Mutating a minibinder against a PTS EIIA domain

The starting design is a 65-residue helical minibinder set against a PTS EIIA type-2 domain-containing protein from Bacillota. All structures and effects on binding described here are computed predictions, not laboratory measurements.

Starting design: GLSEKEEIRIMRKFVKNFATGSDPEFPDFDPEEKKLFKRVYRKAKREKGVKTLDDLFDFALLEFF

Target: MEPATESVYYDAVILNEMNSKEDIICYLADYLHHKGYVNDQYQSATLERESEYPTGLPTKPIGVAVPHSKPENVIKPAIIMGISKNLVEFSDMGNTKATVRVGIVFMLALQGENRHLNFLKNIVNFCKLESNVNKLYHVESKQAAFTIFRNEILGNNQE

Predicted starting complex, target first:
């Protein structure tokens, strides 16, 4: 296969007053949709997938989640990270009867298996360390969040 | 062989454990789940070219995430 297209759009947003995982997913999906990264069906597809195959990970000190849907709904590749100042419950990926109090949500809108896999592994490796999650969750600005995201999650993608 | 629902459940539990730094083989698997995990791992080795737990994690991310 030829090399993937060179750029993925990355963004970070601070979320306030979110009451549910659906609120967060809808906000982030709408954000990507209005910017032209995902089609009209991405939001509903992502909500359906999260309900059937939850993405909550019980990382420390707060949980993370990685909602996504199939690449058919992706127009251009993007990852948006939402940091929710009020923790929101997601279902635990490995035990759907348990919940995770999530503060950081990575929405993946990606095309191509290797690109999707590489970003997931980068996110997972970063979030294994409690100090990394703690630092990211406690940023005070969108710019600080984006800097950590770019430099410490994405910047070591060996580019 | 294995039911698709059981395979999905155990592989997603494997992904969660691998992703959170827990011992991916056994951290919160009960004896029945350990047996199921071993069967799924053997199947992946035979059918999908999986050789290591890192390979299994990649496979699980692509197929069940």
């Amino acid at each position: 296969m030829e090399p993937a297209t060179e750029s993925v759009y990355y963004d970070a947003v601070i979320l306030n007053e979110m009451n549910s995982k659906e609120d967060i997913i809808c906000y982030l999906a709408d954000y990507l949709h209005h910017k032209g990264y995902v089609n009209d069906q991405y939001q509903s597809a992502t909500l359906e997938r999260e309900s059937e195959y939850p993405t909550g990970l019980p990382t420390k000190p707060i949980g993370v989640a990685v909602p996504h849907s199939k690449p058919e709904n992706v127009i251009k590749p993007a990852i948006i990270m939402g940091i929710s100042k009020n923790l929101v419950e997601f279902s635990d990926m490995g035990n759907t009867k348990a919940t995770v109090r999530v503060g950081i949500v990575f929405m993946l809108a990606l095309q191509g298996e290797n690109r999707h896999l590489n970003f997931l592994k980068n996110i997972v490796n970063f979030c294994k360390l409690e100090s990394n999650v703690n630092k990211l969750y406690h940023v005070e600005s969108k710019q600080a969040a984006f800097t950590i995201f770019r430099n410490e999650i994405l910047g070591n993608n060996q580019e | 062989g294995l039911s698709e629902k059981e395979e999905i459940r155990i592989m997603r539990k494997f992904v969660k454990n691998f992703a959170t730094g827990s011992d991916p083989e056994f951290p919160d698997f009960d004896p029945e789940e350990k047996k199921l995990f071993k069967r799924v791992y053997r199947k992946a080795k035979r059918e999908k070219g999986v050789k290591t737990l890192d390979d299994l994690f990649d496979f699980a991310l692509l197929e069940f995430f």

The binder's first helix lies along target loops, where its R12 hydrogen-bonds to the backbone of target Y53 and P54 and its K16 forms a salt bridge with target D92. The third helix rests on a target helix, pairing binder D58 with target K121. The binder's terminal F65 settles among target V66, H68, M93 and L120.

Trial 1. Is the binder predicted to bind better with K16Q/T20S?

Result: No, worse. Glutamine trades the salt bridge to target D92 for a hydrogen bond and loses target M93. Serine, lacking threonine's methyl group, loses target L57. Either change could be responsible.

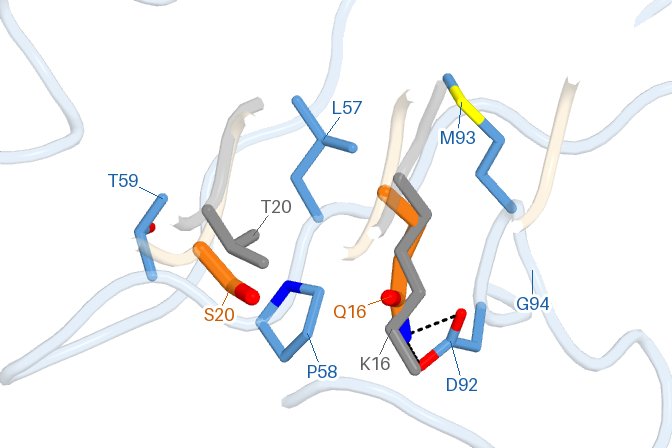
K16Q/T20S near target L57, P58 and D92, with old side chains gray, new ones orange and target residues blue. Dashes in these pictures mark polar contacts in a single prediction; some don't hold up in repeat predictions, and the text doesn't count them.

Trial 2. Is K13L/F65M a predicted gain, loss or neutral change for binding?

Result: Neutral, so the starting design stays. Binder L13 only grazes target G94. Methionine keeps target M93 and the backbone hydrogen bond to target R49 but gives up V66, H68 and L120, suggesting that the terminal ring is dispensable.

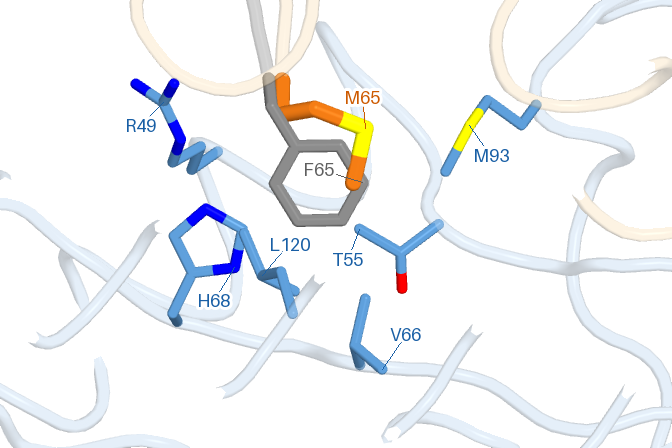
F65M near target R49, V66, H68, M93 and L120.

Trial 3. Does I8A/A19P/D58E/L62F enhance predicted binding?

Result: No, it reduces it greatly, and no reliable pose emerges. The original residues touch target Y53, L57, K121 and E113, among others. Proline may disrupt the first helix, but its effect is not isolated.

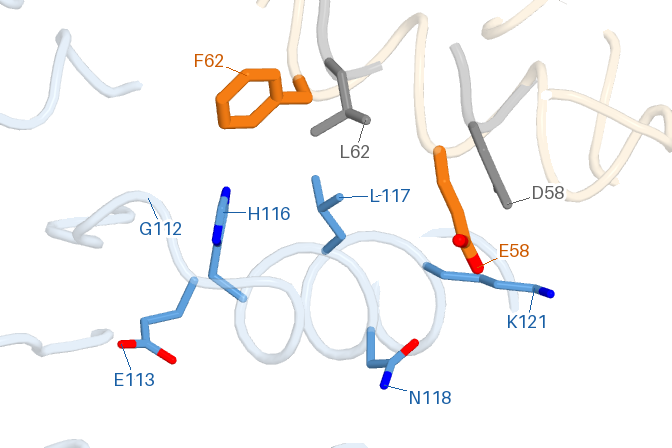
L62F and D58E near target E113, L117 and K121.

Trial 4. Is binding expected to improve with R12V/D58T?

Result: No, it is far worse, and the binder's placement becomes uncertain. Valine cannot supply arginine's hydrogen bonds to the target backbone, nor threonine the salt bridge to target K121, so both contacting helices may lose an anchor.

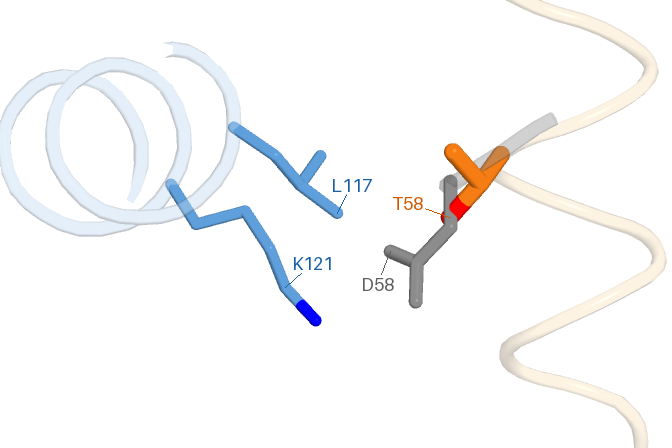
D58T near target L117 and K121, with the variant laid onto the earlier pose.

Trial 5. Does I8W/R12Y/K13E/L62Q count as a gain, a loss or neutral for modelled binding?

Result: A large loss, with no dependable structure to explain it. Two bulky rings might crowd target Y53, where binder I8 and R12 sit.

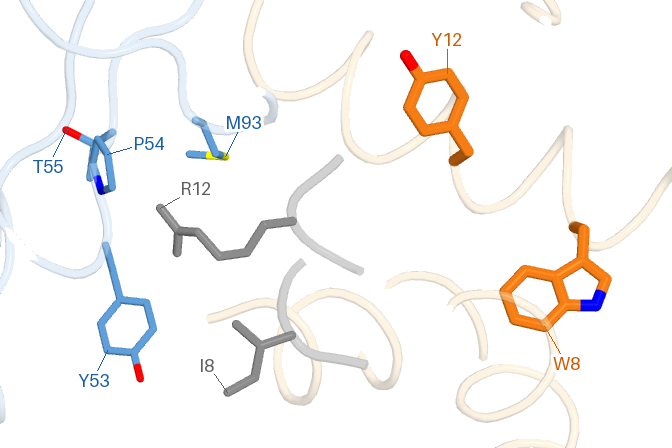
R12Y and I8W near target Y53, P54 and M93, with the variant laid onto the earlier pose.

Trial 6. Does I8D/R12Q enhance computed binding?

Result: No, it reduces it. Aspartate adds a hydrogen bond to target Y53, while glutamine keeps the bond to target P54's backbone but loses that to Y53's. Removing arginine's positive charge from beside target R49 apparently does not compensate.

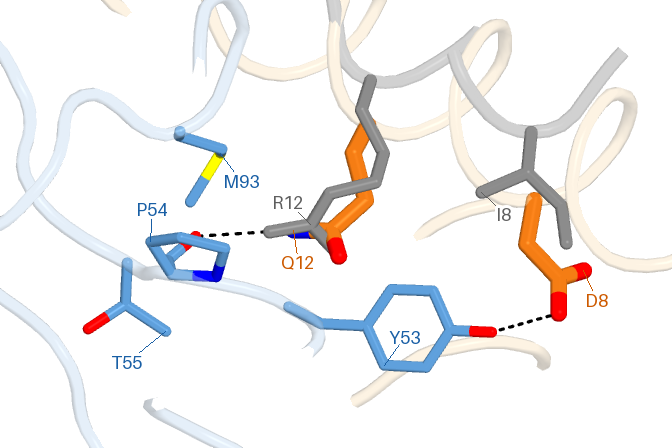
I8D/R12Q near target Y53, P54 and M93.

Trial 7. Is the binder predicted to bind better with K13D/K16Q/L61V/F64Y?

Result: No, far worse, and it cannot be placed reliably. Replacing two lysines and adding an acid may suit the loop around target D92 poorly, while valine shortens a side chain that rests on target L117 and L120.

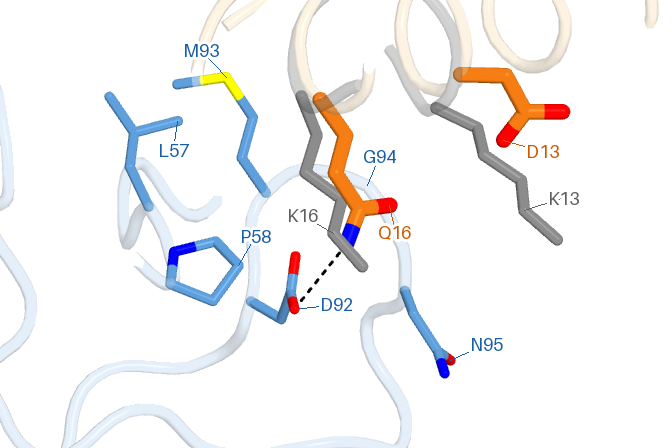
K16Q and K13D near target P58, D92 and G94.

Trial 8. Is E7M/V15I a gain, a loss or neutral for predicted binding?

Result: A gain, and both mutations enter the best design so far. Binder position 7 makes no steady target contact in either form, and isoleucine meets target M93 as valine does. Elsewhere, binder T20 gains target T59 and binder F65 gains target T55, while binder K16 loses target L57 and M93. Subtle repacking may explain the benefit.

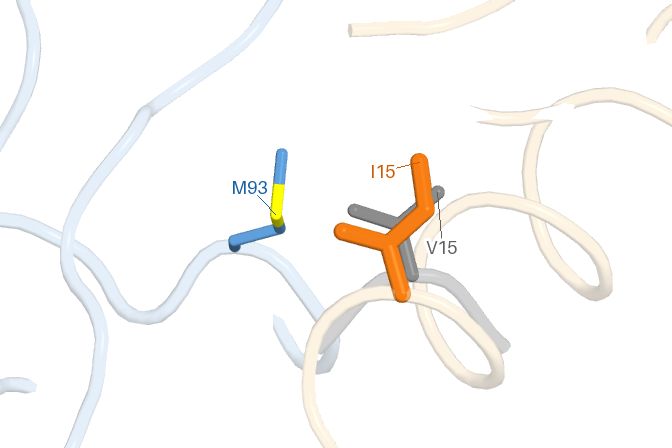
V15I beside target M93.

Trial 9. Does I15P/A19M/L62M/F65W enhance modelled binding?

Result: No, it reduces it sharply, leaving no trustworthy pose. Proline may break the first helix opposite target M93, and tryptophan may be too large beside target V66 and H68.

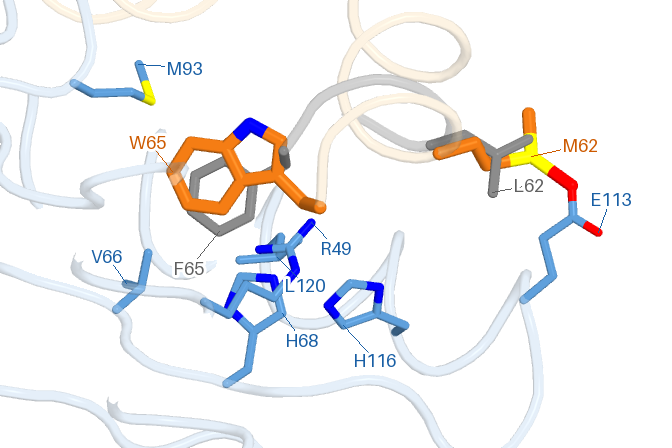
F65W and L62M near target V66, H68, M93 and E113.

Trial 10. Is binding expected to improve with R12K/K16R?

Result: No, it is far worse, although both charges are conserved. Binder K12 loses the hydrogen bond to target P54's backbone, whereas binder R16 keeps the salt bridge to target D92 and adds L57 and M93. This points tentatively to position 12, where lysine lacks arginine's forked array of hydrogen-bond donors.

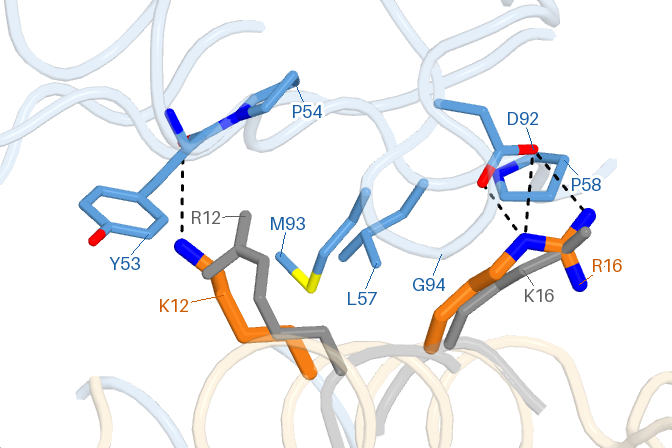
R12K/K16R near target Y53, P54 and D92.

Trial 11. Is F57I/F65L a predicted gain, loss or neutral change for binding?

Result: A gain, and both mutations are carried forward. Binder I57, in the third helix, no longer reaches target V124. Binder L65 keeps target V66, H68, M93 and the backbone bond to R49, but loses T55 and L120. These contact losses do not explain the improvement.

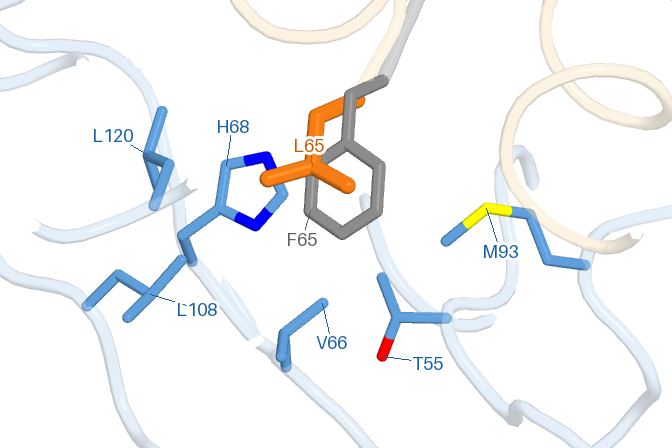
F65L near target V66, H68, M93 and L120.

Trial 12. Does L61F/L62E enhance computed binding?

Result: No, it reduces it. Phenylalanine adds target L120 and V124, but glutamate hardly reaches target N114 and L117, where leucine rests. Charge may suit that spot poorly, or the ring may disturb neighboring packing.

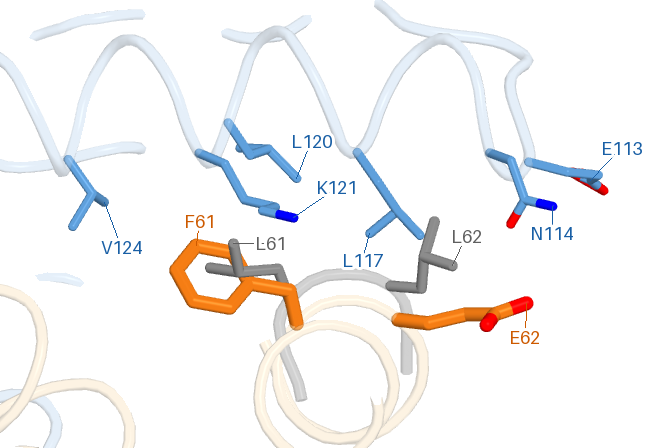
L61F/L62E near target N114, L117, L120 and V124.

Trial 13. Is the binder predicted to bind better with F18T/A19V/D58Y/L65I?

Result: No, far worse, and the pose shifts. Valine gains contacts, but threonine largely surrenders target V124, tyrosine loses the salt bridge to target K121, and isoleucine keeps only target H68. No single cause can be assigned.

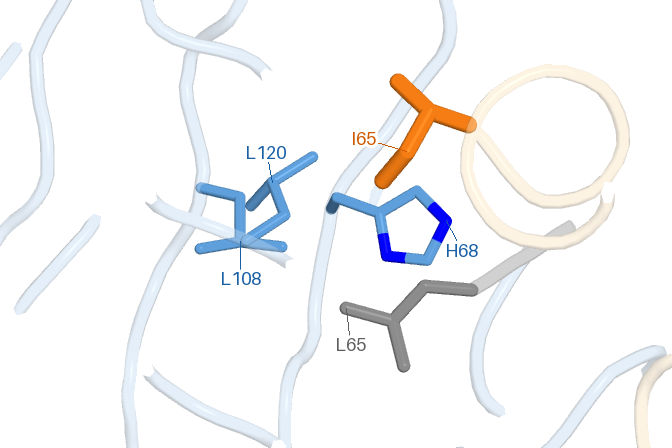
L65I near target H68, L108 and L120, with the old binder laid onto the new pose.

Trial 14. Is I8R/M11L a gain, a loss or neutral for modelled binding?

Result: A large loss. Binder R8 still lies against target Y53 but brings another positive charge near target R49, so repulsion is plausible. Binder position 11 has no steady target contact before or after.

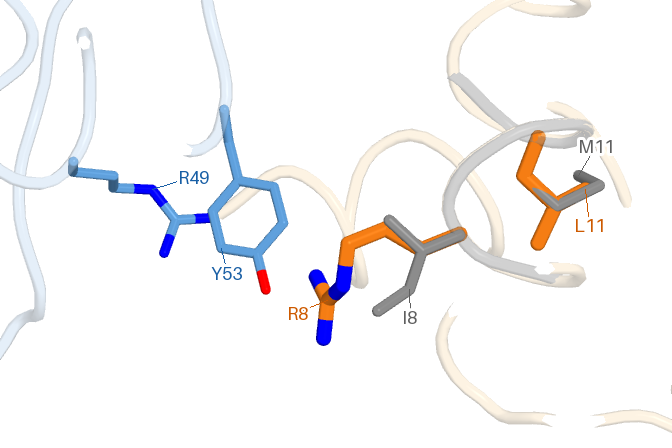
I8R/M11L with target R49 and Y53.

Trial 15. Does T20S/K38R enhance predicted binding?

Result: No, it reduces it greatly. Threonine fits against target P58 and T59, whereas serine merely brushes P58. Binder position 38, in the second helix, has no lasting target contact either way. Both variants carrying T20S fare worse, suggesting that the methyl group matters.

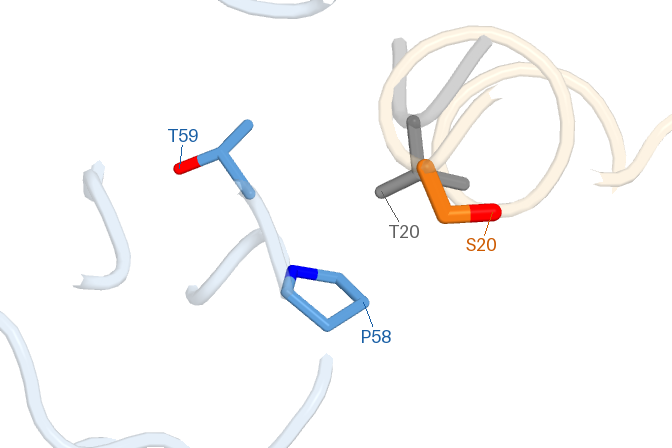
T20S beside target P58 and T59.

Trial 16. Is binding expected to improve with K16R/F18Y/F26K/K34L?

Result: Yes, it is better, and all four mutations are kept. Arginine retains the salt bridge to target D92 and extends over L57 and M93. Tyrosine keeps the ring on target V124 and adds a hydrogen bond to N125. Binder positions 26 and 34 lack steady target contacts but could help indirectly. With K16R tolerated here, R12K looks the likelier problem in trial 10.

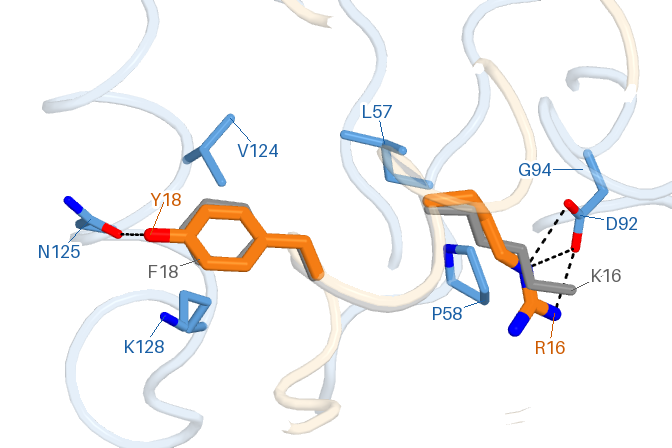
K16R and F18Y near target L57, D92, V124 and N125.

Trial 17. Is K13L/R16Q/Y18R/G21T a gain, a loss or neutral for computed binding?

Result: A large loss, with no credible pose. The mutations remove both the charge that pairs with target D92 and the ring that covers target V124, which may explain it.

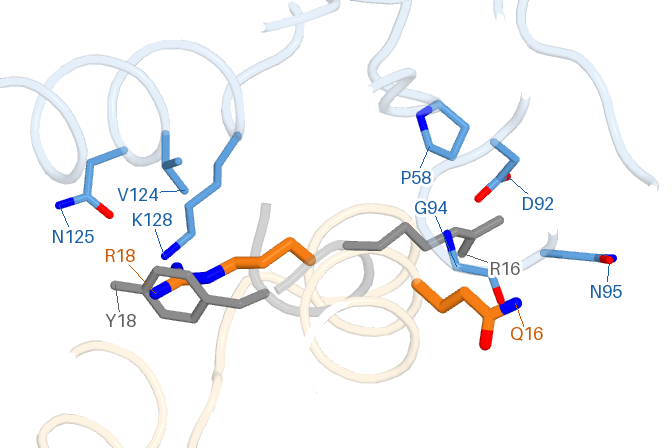
R16Q and Y18R near target D92, V124 and N125, with the variant laid onto the earlier pose.

The best design overall comes from trial 16 and carries E7M/V15I/K16R/F18Y/F26K/K34L/F57I/F65L. It is predicted to bind far better than the start, with a confidently modelled interface.

Final design: GLSEKEMIRIMRKFIRNYATGSDPEKPDFDPEELKLFKRVYRKAKREKGVKTLDDLIDFALLEFL

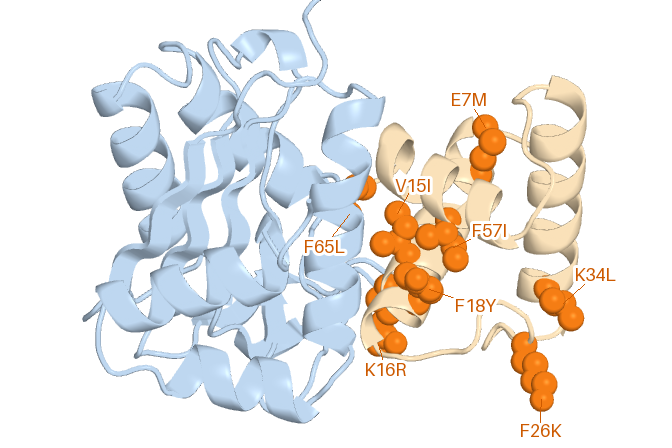
The final complex, with the target pale blue, the binder pale orange and side chains that differ from the start as orange spheres.

On the binder's first helix, the predictions favor R12 for hydrogen bonds to the backbone of target Y53 and P54, and a positive residue at 16 opposite target D92. Around these, binder I8 covers target Y53, binder I15 meets target M93, and binder A19 and T20 fit the target's L57 to T59 loop. Binder Y18 offers a ring to target V124 and a hydroxyl to N125.

At the binder's other end, they favor D58 opposite target K121, leucines at 61 and 62 on target L117, and a terminal leucine among target V66, H68 and M93. They argue against prolines in the first helix, replacing R12 or D58, positive charge at 8, serine at 20 and glutamate at 62. Because every trial combines mutations, each single-position preference remains an inference.